# Mutating a nanobody against a Spirurina phosphatase-domain protein

The target was a tyrosine-protein phosphatase domain-containing protein from Spirurina.

Target sequence: MNDWESLLLFVANIALRNQMKGRKSATRKKSGTDIKSNPKQPNVAKCQANARTEVERWVRRALEKGVGGLREEFLSLKRYIPEGMTTNAFQGTFESGKSRYKDVPCQDKYRVVLRWPGVTEDYIHANYIATPINEKRFICTQGPMPNSVLDFWHMVVQEESDSIVMLTNTIEKGLNKCEQYWPNDAGQTVSFGDITVSNMAVPYYKLLQYDGAIKLV

Starting nanobody, numbered sequentially along the chain: QVQLQESGGGLVQPGGSLRLSCAASGLLSRNYVMSWYRQAPGKERELVATTSSMSSSTQYADSVKGRFTISRDNAKNTVSLQMNSLKPEDTAVYYCNLLEDSPFDDSEYWGQGTQVTVSS

Co-folded model of the target and the binder:
């Protein structure tokens, strides 16, 4: 039995949205003399060197722990509840079937609030996750349910996500873990309300197209 | 906590029939798999039949195909095993098993077991 694939993370690239706001792209059409010359940009080389070293440390640590050790580390972290956490929106919508698990709440402070025109229910079981430099670097969400696939795509478009990291199969050990929320066949197009999603069929990963491009990993 | 209540075991002659039932209470999810296992004396526990709460999929061990039928009542979270054309080789303790969908480790529960004896 292999539970490795049951982790709940979907990844949204919130950093790109924030970069667009802070970037002086209006300075340029000069692609060769890009932002790299900005003094804030010189930290890019230092950040890249640190990132490479940290990736090497992370890989070494993971390999030394092995699957068993990583499982134990995960078990020590599950069901963590931060102080002052409230879950009123989760509790108020659980009986309408928007969340998979009664014992896995979504906290009010960091939940993704749907703001799609014409949609009255603003709840999706999803929350923002920060890095030290970006409060909304990731969105973690459950595998979409039959009645939340549309909400999921509303969130993806609203948050301008460019990547989805899918950490589950649709079915695991006979249990439905995630709806087939994307067109599976190359060239296939499926509509979810006023959002159209196309499978663009590239090697090594699925590329889905809507009002922008999104990579499904 | 999930609790499983089994019923329906007993003594029956070869060629006879029995119906086992298992009711689940205390579920946190509507998404689960219920199975019947059996264990004969001196043998390992083996899967007999399985069904999902969320699909029409069923699976049977080769030794019982055509003779046993698993069915479920989702409103009562109950599964039944209709056992027909029973053979002495079907003699075992039958266990209800439930695997409940969970975000971390799927939760597995076992019933207490019910004896089925096929003897003339």
């Amino acid at each position: 039995m292999n539970d490795w694939e049951s982790l709940l993370l979907f990844v949204a690239n919130i950093a790109l949205r924030n970069q667009m706001k802070g970037r002086k792209s209006a300075t340029r059409k000069k692609s060769g003399t890009d932002i790299k010359s900005n003094p804030k940009q010189p930290n890019v080389a230092k950040c890249q060197a640190n990132a490479r070293t940290e990736v090497e440390r992370w890989v070494r640590r993971a390999l030394e722990k092995g699957v068993g050790g990583l499982r134990e580390e995960f078990l020590s972290l599950k069901r963590y509840i931060p102080e002052g956490m409230t879950t009123n929106a989760f509790q108020g919508t659980f009986e309408s079937g928007k969340s998979r698990y009664k014992d896995v709440p979504c906290q009010d402070k960091y939940r993704v609030v749907l703001r799609w025109p014409g949609v009255t229910e603003d709840y999706i079981h999803a929350n923002y996750i920060a890095t030290p430099i970006n409060e909304k670097r990731f969105i973690c969400t459950q595998g979409p349910m039959p009645n939340s696939v549309l909400d999921f795509w509303h969130m993806v478009v609203q948050e301008e996500s460019d990547s989805i990291v899918m950490l589950t199969n649709t079915i695991e050990k006979g249990l439905n873990k995630c709806e087939q929320y994307w067109p599976n066949d190359a060239g296939q197009t499926v509509s979810f309300g006023d959002i159209t999603v196309s499978n663009m069929a590239v090697p090594y990963y699925k590329l889905l197209q809507y009002d922008g491009a999104i990579k499904l990993v | 906590q999930v609790q499983l209540q089994e019923s329906g075991g007993g003594l029956v002659q070869p060629g006879g029939s029995l119906r086992l039932s298992c009711a689940a209470s205390g579920l946190l999810s509507r998404n689960y798999v219920m199975s019947w296992y059996r264990q004969a004396p001196g043998k390992e526990r083996e899967l007999v039949a399985t069904t999902s709460s969320m699909s029409s999929s069923t699976q049977y061990a080769d030794s019982v195909k055509g003779r046993f039928t698993i069915s479920r009542d989702n409103a009562k979270n109950t599964v039944s095993l209709q056992m027909n054309s029973l053979k002495p080789e079907d003699t075992a303790v039958y266990y209800c098993n439930l695997l409940e969908d969970s975000p971390f480790d799927d939760s597995e529960y076992w019933g207490q077991g019910t004896q089925v004896t096929v003897s003339s």

All structures and binding effects here were computed, and none was tested experimentally.

## Round 1: D101E/S102G

D101E/S102G on the binder left predicted binding about level with the parent sequence, which was kept. In CDR3, E101 retained aspartate's hydrogen bond to target Y101 but traded a salt bridge with target K177 for one with R100. The backbone hydrogen bond from binder position 102 moved from target K177 to Y101. These exchanges may have balanced out.

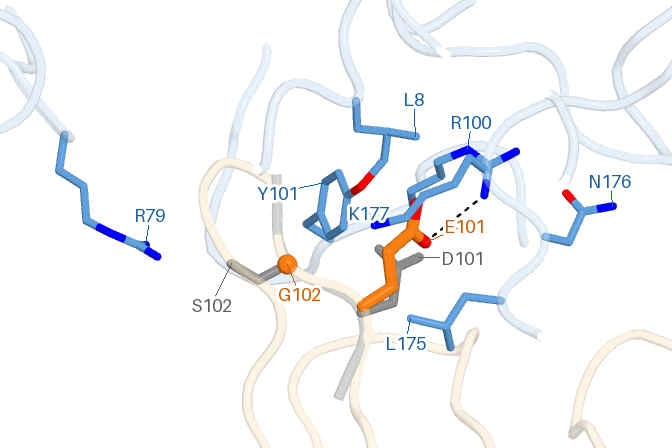
D101E/S102G near target R100, Y101 and K177, with old side chains gray, new ones orange and target residues blue. In every panel, a dashed line is a polar contact in that particular model; the text counts only contacts that most of the models share.

## Round 2: S52Q/E100M

The affinity prediction for S52Q/E100M was a decline from the parent sequence, and the variant could not be placed reliably. S52 in CDR2 had made no stable contact, and E100 in CDR3 had only grazed target L175, so the old contacts did not explain the loss.

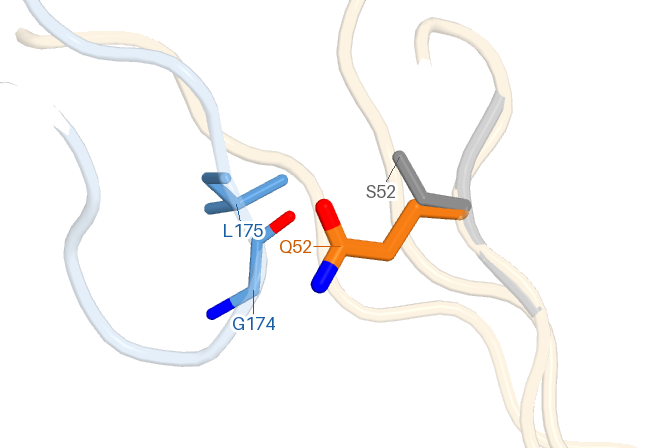
S52Q, overlaid on the parent's pose, near target G174 and L175.

## Round 3: Y32H/D101G

In the model, Y32H/D101G appeared to compromise binding, leaving no dependable pose. Y32 in CDR1 had merely brushed target L175, whereas binder D101 had hydrogen-bonded to target Y101 and paired with K177. Losing that carboxylate was the likelier cause, though it was not tested alone.

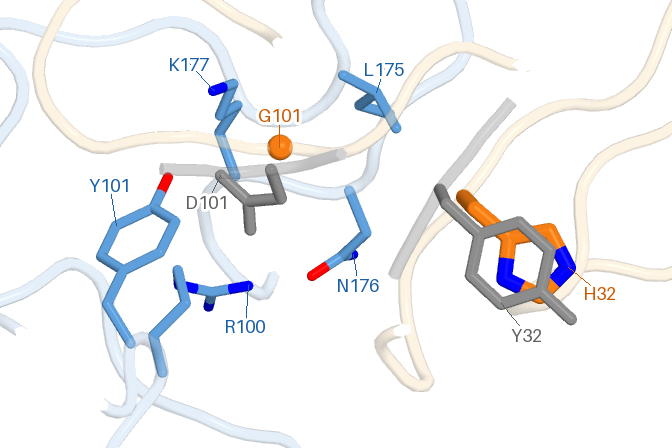
Y32H/D101G near target Y101, L175 and K177.

## Round 4: D101Q/D106S

The bottom line on D101Q/D106S was much poorer predicted binding, with no trustworthy placement. Both CDR3 aspartates had formed salt bridges with target K177. Glutamine and serine can hydrogen-bond but carry no charge, so the lysine was probably left uncompensated.

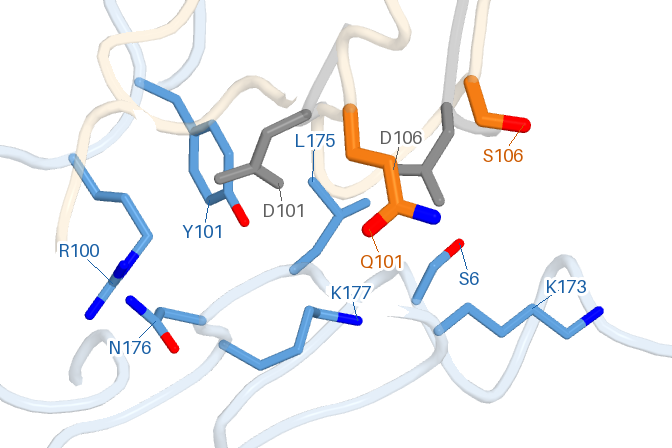
D101Q/D106S near target Y101, L175 and K177.

## Round 5: Y32F/L99G

The modeling suggested that Y32F/L99G greatly loosened binding, and the pose became uncertain. Y32F removed only a hydroxyl from a marginal contact with target L175. L99G removed a CDR3 side chain that had rested against target K173 and L175, plausibly costing both nonpolar contact and loop rigidity.

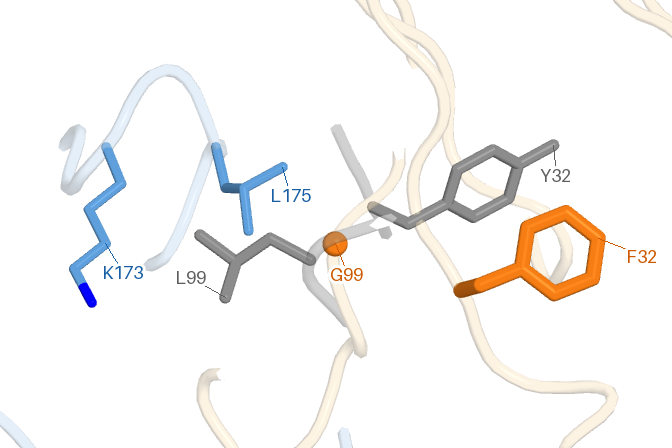
Y32F/L99G near target K173 and L175.

## Round 6: N31L/S102I/F104L

With N31L/S102I/F104L, binding was expected to be far poorer, and no convincing complex emerged. In the parent sequence, N31 in CDR1 had hydrogen-bonded to the backbone of target N176, which a leucine side chain cannot do. Binder S102 had bonded through its backbone to target K177, and binder F104 had lain against target F74 and K78. The three effects could not be separated.

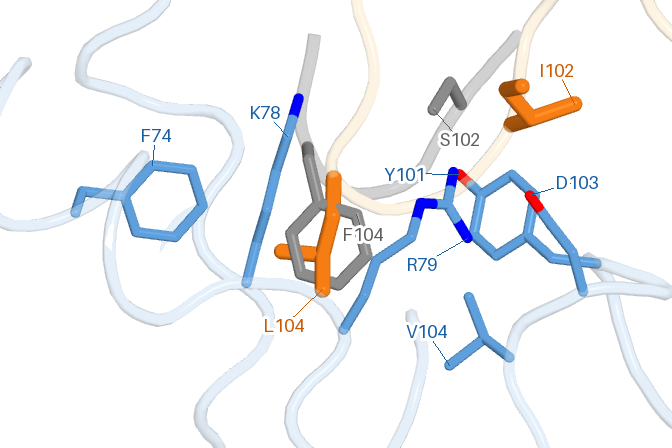
S102I/F104L, overlaid on the parent's pose, near target F74, K78 and Y101.

## Round 7: R30G/L99G/P103Q

R30G/L99G/P103Q sent predicted binding sharply down, without a reliable pose. Binder R30 had hardly reached target G97, but binder L99 had contacted target K173 and L175, and binder P103 had nestled against target Y101 and V104. Introducing glycine while removing proline may also have made CDR3 too flexible.

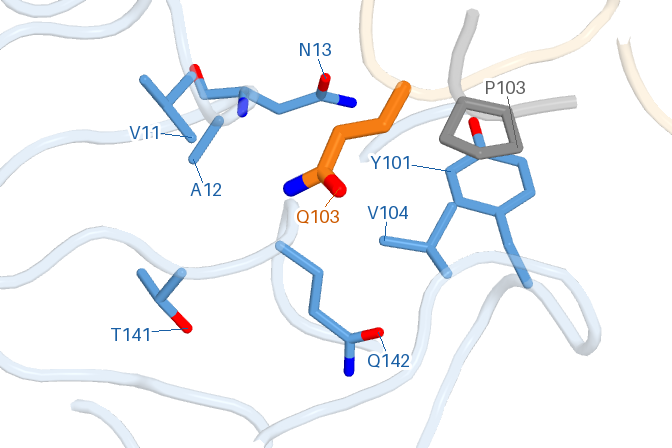
P103Q near target Y101 and V104.

## Round 8: L28S/F104E

The affinity prediction for L28S/F104E was an improvement, and this variant became the parent sequence. Binder position 104 gave up phenylalanine's contact with target F74, but glutamate stayed against the helical K78 and added a salt bridge to it. In CDR1, L28S shed faint contacts with target K102 and D103. The charge pairing was a plausible source of the gain, although the pose also shifted.

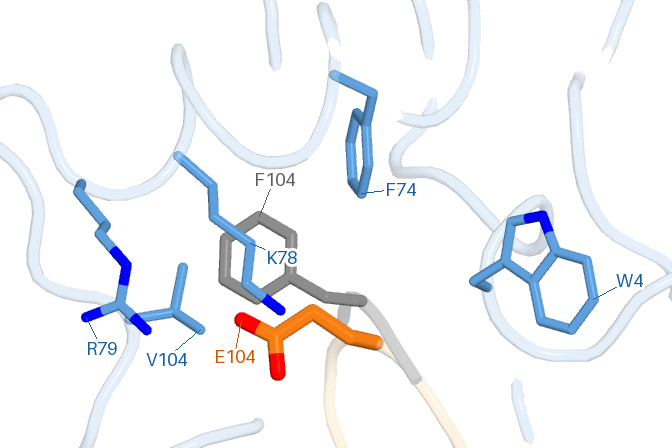
F104E near target F74 and K78.

## Round 9: M54L/S102I/D105G

In the model, M54L/S102I/D105G appeared to boost binding, and all three mutations were carried forward. In the shifted pose, binder S102 and D105 had made only glancing contacts, but I102 and G105 both formed backbone hydrogen bonds to target K177. Binder D106 moved its salt bridge from target K177 to K173, while CDR2 position 54 remained without a stable contact. Glycine's conformational freedom may have helped the backbone approach K177.

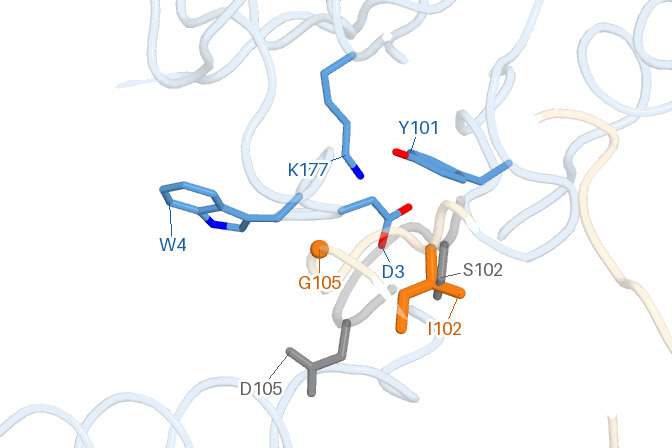
S102I/D105G near target D3, W4, Y101 and K177.

## Round 10: V33L/D101N

The verdict on V33L/D101N was much poorer predicted binding, with the placement left uncertain. V33 in CDR1 had fitted against target G174 and L175, where leucine may have been too large. Asparagine kept the shape of binder D101 but lacked the charge needed for its salt bridge with target K177.

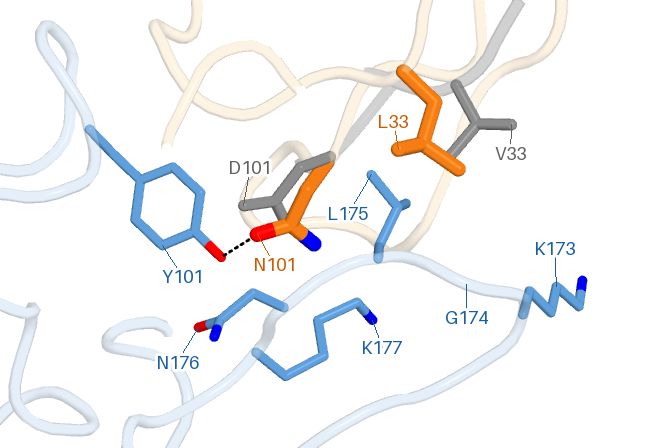
V33L/D101N near target Y101, G174, L175 and K177.

## Round 11: N31V/G105Q/D106E

The modeled complex suggested that N31V/G105Q/D106E loosened binding. Binder V31 touched target R100, L175 and N176 but lacked asparagine's hydrogen bond, while binder E106 preserved the salt bridge with target K173. The pose shifted, and binder positions 102 and 105 lost their backbone bonds to target K177. New contacts from binder residues 28–30 apparently did not compensate.

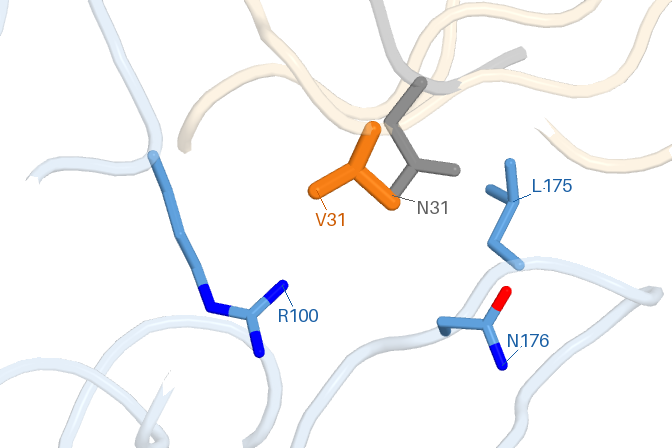
N31V near target R100, L175 and N176.

## Round 12: R30N/E104F/G105D

With R30N/E104F/G105D, binding was expected to be poorer. Binder position 30 lost only faint contacts. Restored binder F104 lay against target L7, F74 and K78 but could not form the salt bridge. Binder positions 102 and 105 lost their backbone bonds to target K177, and binder D106 swung back from K173 to K177. The added nonpolar contact seemed a poor trade for these polar interactions.

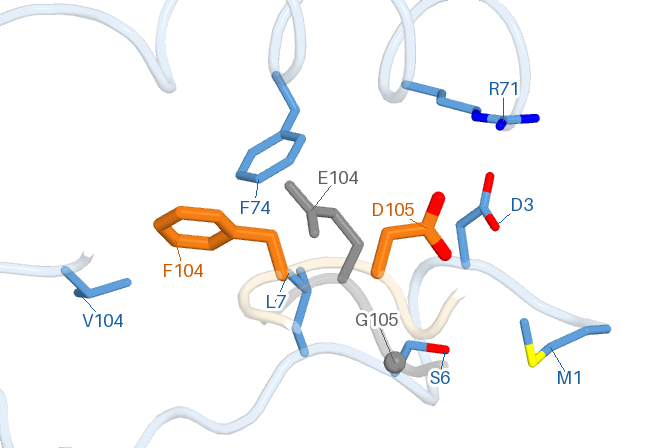
E104F/G105D near target D3, L7, R71 and F74.

## Round 13: Y32V/S52T

Y32V/S52T moved predicted binding up, and the variant became the parent sequence. Binder V32 only skimmed target L175, as tyrosine had. In CDR2, T52 settled against target G174, where serine had made no lasting contact. Threonine's extra methyl group may have filled a small gap, though neither mutation was tested alone.

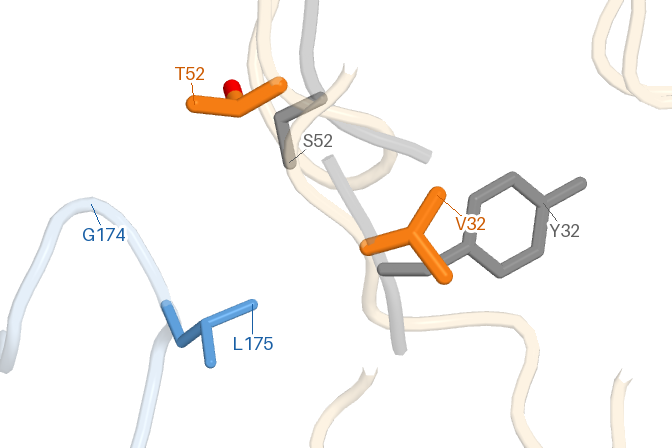
Y32V/S52T near target G174 and L175.

## Round 14: I102K/P103L

The affinity prediction for I102K/P103L was a steep decline. Binder L103 still met target Y101 and V104, but the pose shifted. Binder positions 102 and 105 lost their backbone bonds to target K177, binder D106 lost its salt bridge with target K173, and binder E104 came close to the like-charged target D103. Proline may have been holding the loop in shape, and the new lysine may have been unwelcome near target K177.

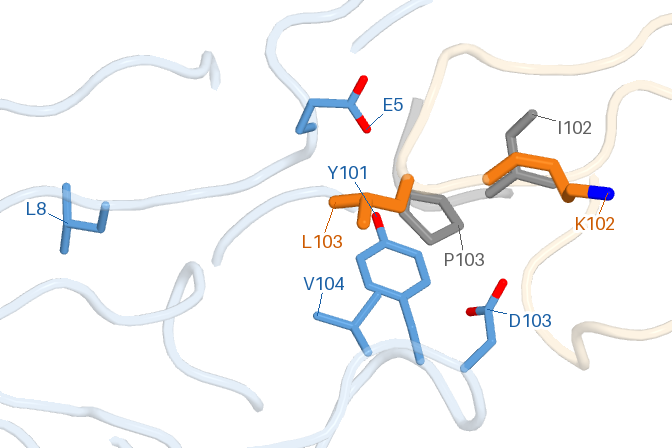
I102K/P103L near target Y101, D103 and V104.

## Round 15: P103W/G105S

In the model, P103W/G105S appeared to compromise binding severely. Binder W103 kept proline's partners, added target F74 and made a backbone hydrogen bond to target S6, while binder S105 lay against target D3. However, the pose shifted and binder positions 102 and 105 again lost their bonds to target K177. Loop shape seemed to matter more than added bulk.

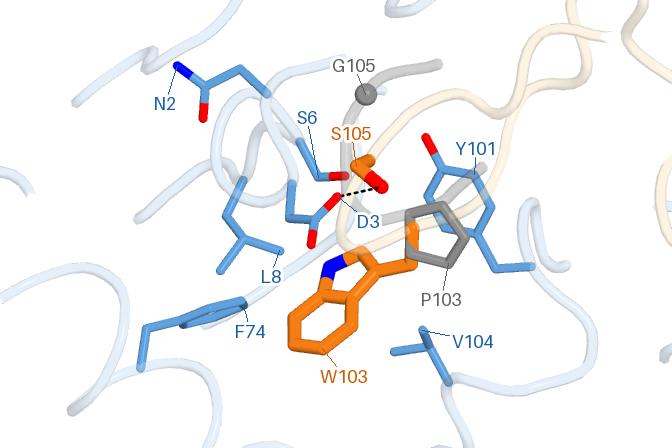
P103W/G105S near target D3, S6, F74, Y101 and V104.

## Round 16: N31Y/V32Y/L54M

The bottom line on N31Y/V32Y/L54M was far poorer predicted binding. Binder Y31 leaned on target M145 in place of asparagine's hydrogen bond to N176, and binder position 32 remained marginal. Binder L54 had come to rest against target N176 in the parent sequence, but methionine did not. Losing hold of N176 probably outweighed gains elsewhere, including a salt bridge from binder D101 to target R100.

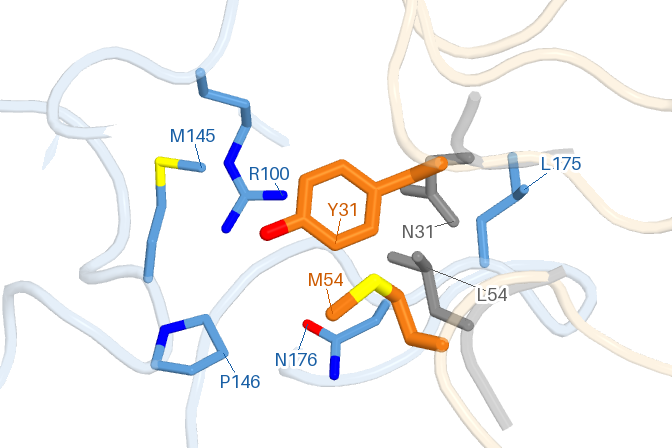
N31Y/L54M near target M145 and N176.

## What the predictions favored

The best design came from round 13 and carried L28S/Y32V/S52T/M54L/S102I/F104E/D105G. Its predicted binding was far better than the starting nanobody's, with moderate confidence in the modeled interface.

Final sequence: QVQLQESGGGLVQPGGSLRLSCAASGLSSRNVVMSWYRQAPGKERELVATTTSLSSSTQYADSVKGRFTISRDNAKNTVSLQMNSLKPEDTAVYYCNLLEDIPEGDSEYWGQGTQVTVSS

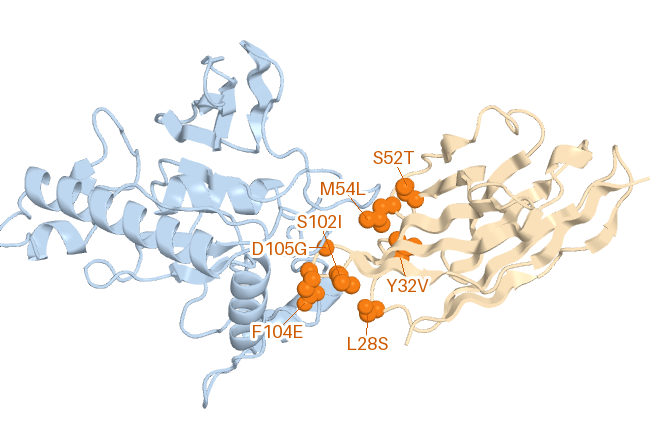
The final complex, with the target pale blue, the binder pale orange and side chains differing from the start as orange spheres.

The predictions favored acidic CDR3 side chains facing the target's lysines: binder D101 with K177, E104 with K78 and D106 with K173. At binder position 101, glutamate seemed tolerable, while every variant with a neutral residue fared worse.

They also favored binder P103 against target Y101 and V104, and glycine at binder position 105, whose backbone joined that of I102 in bonding to target K177. Along the target's 173–177 loop, the preferred arrangement was binder N31 hydrogen-bonding to N176, with modestly sized V33, T52, L54 and L99 supplying close contact.

Because mutations always came in groups, these preferences were inferences. The changes to avoid, by these predictions, were neutralizing the binder's interface acids, replacing its N31, P103 or G105, and stripping L99 to glycine, even when a substitution brought new contacts.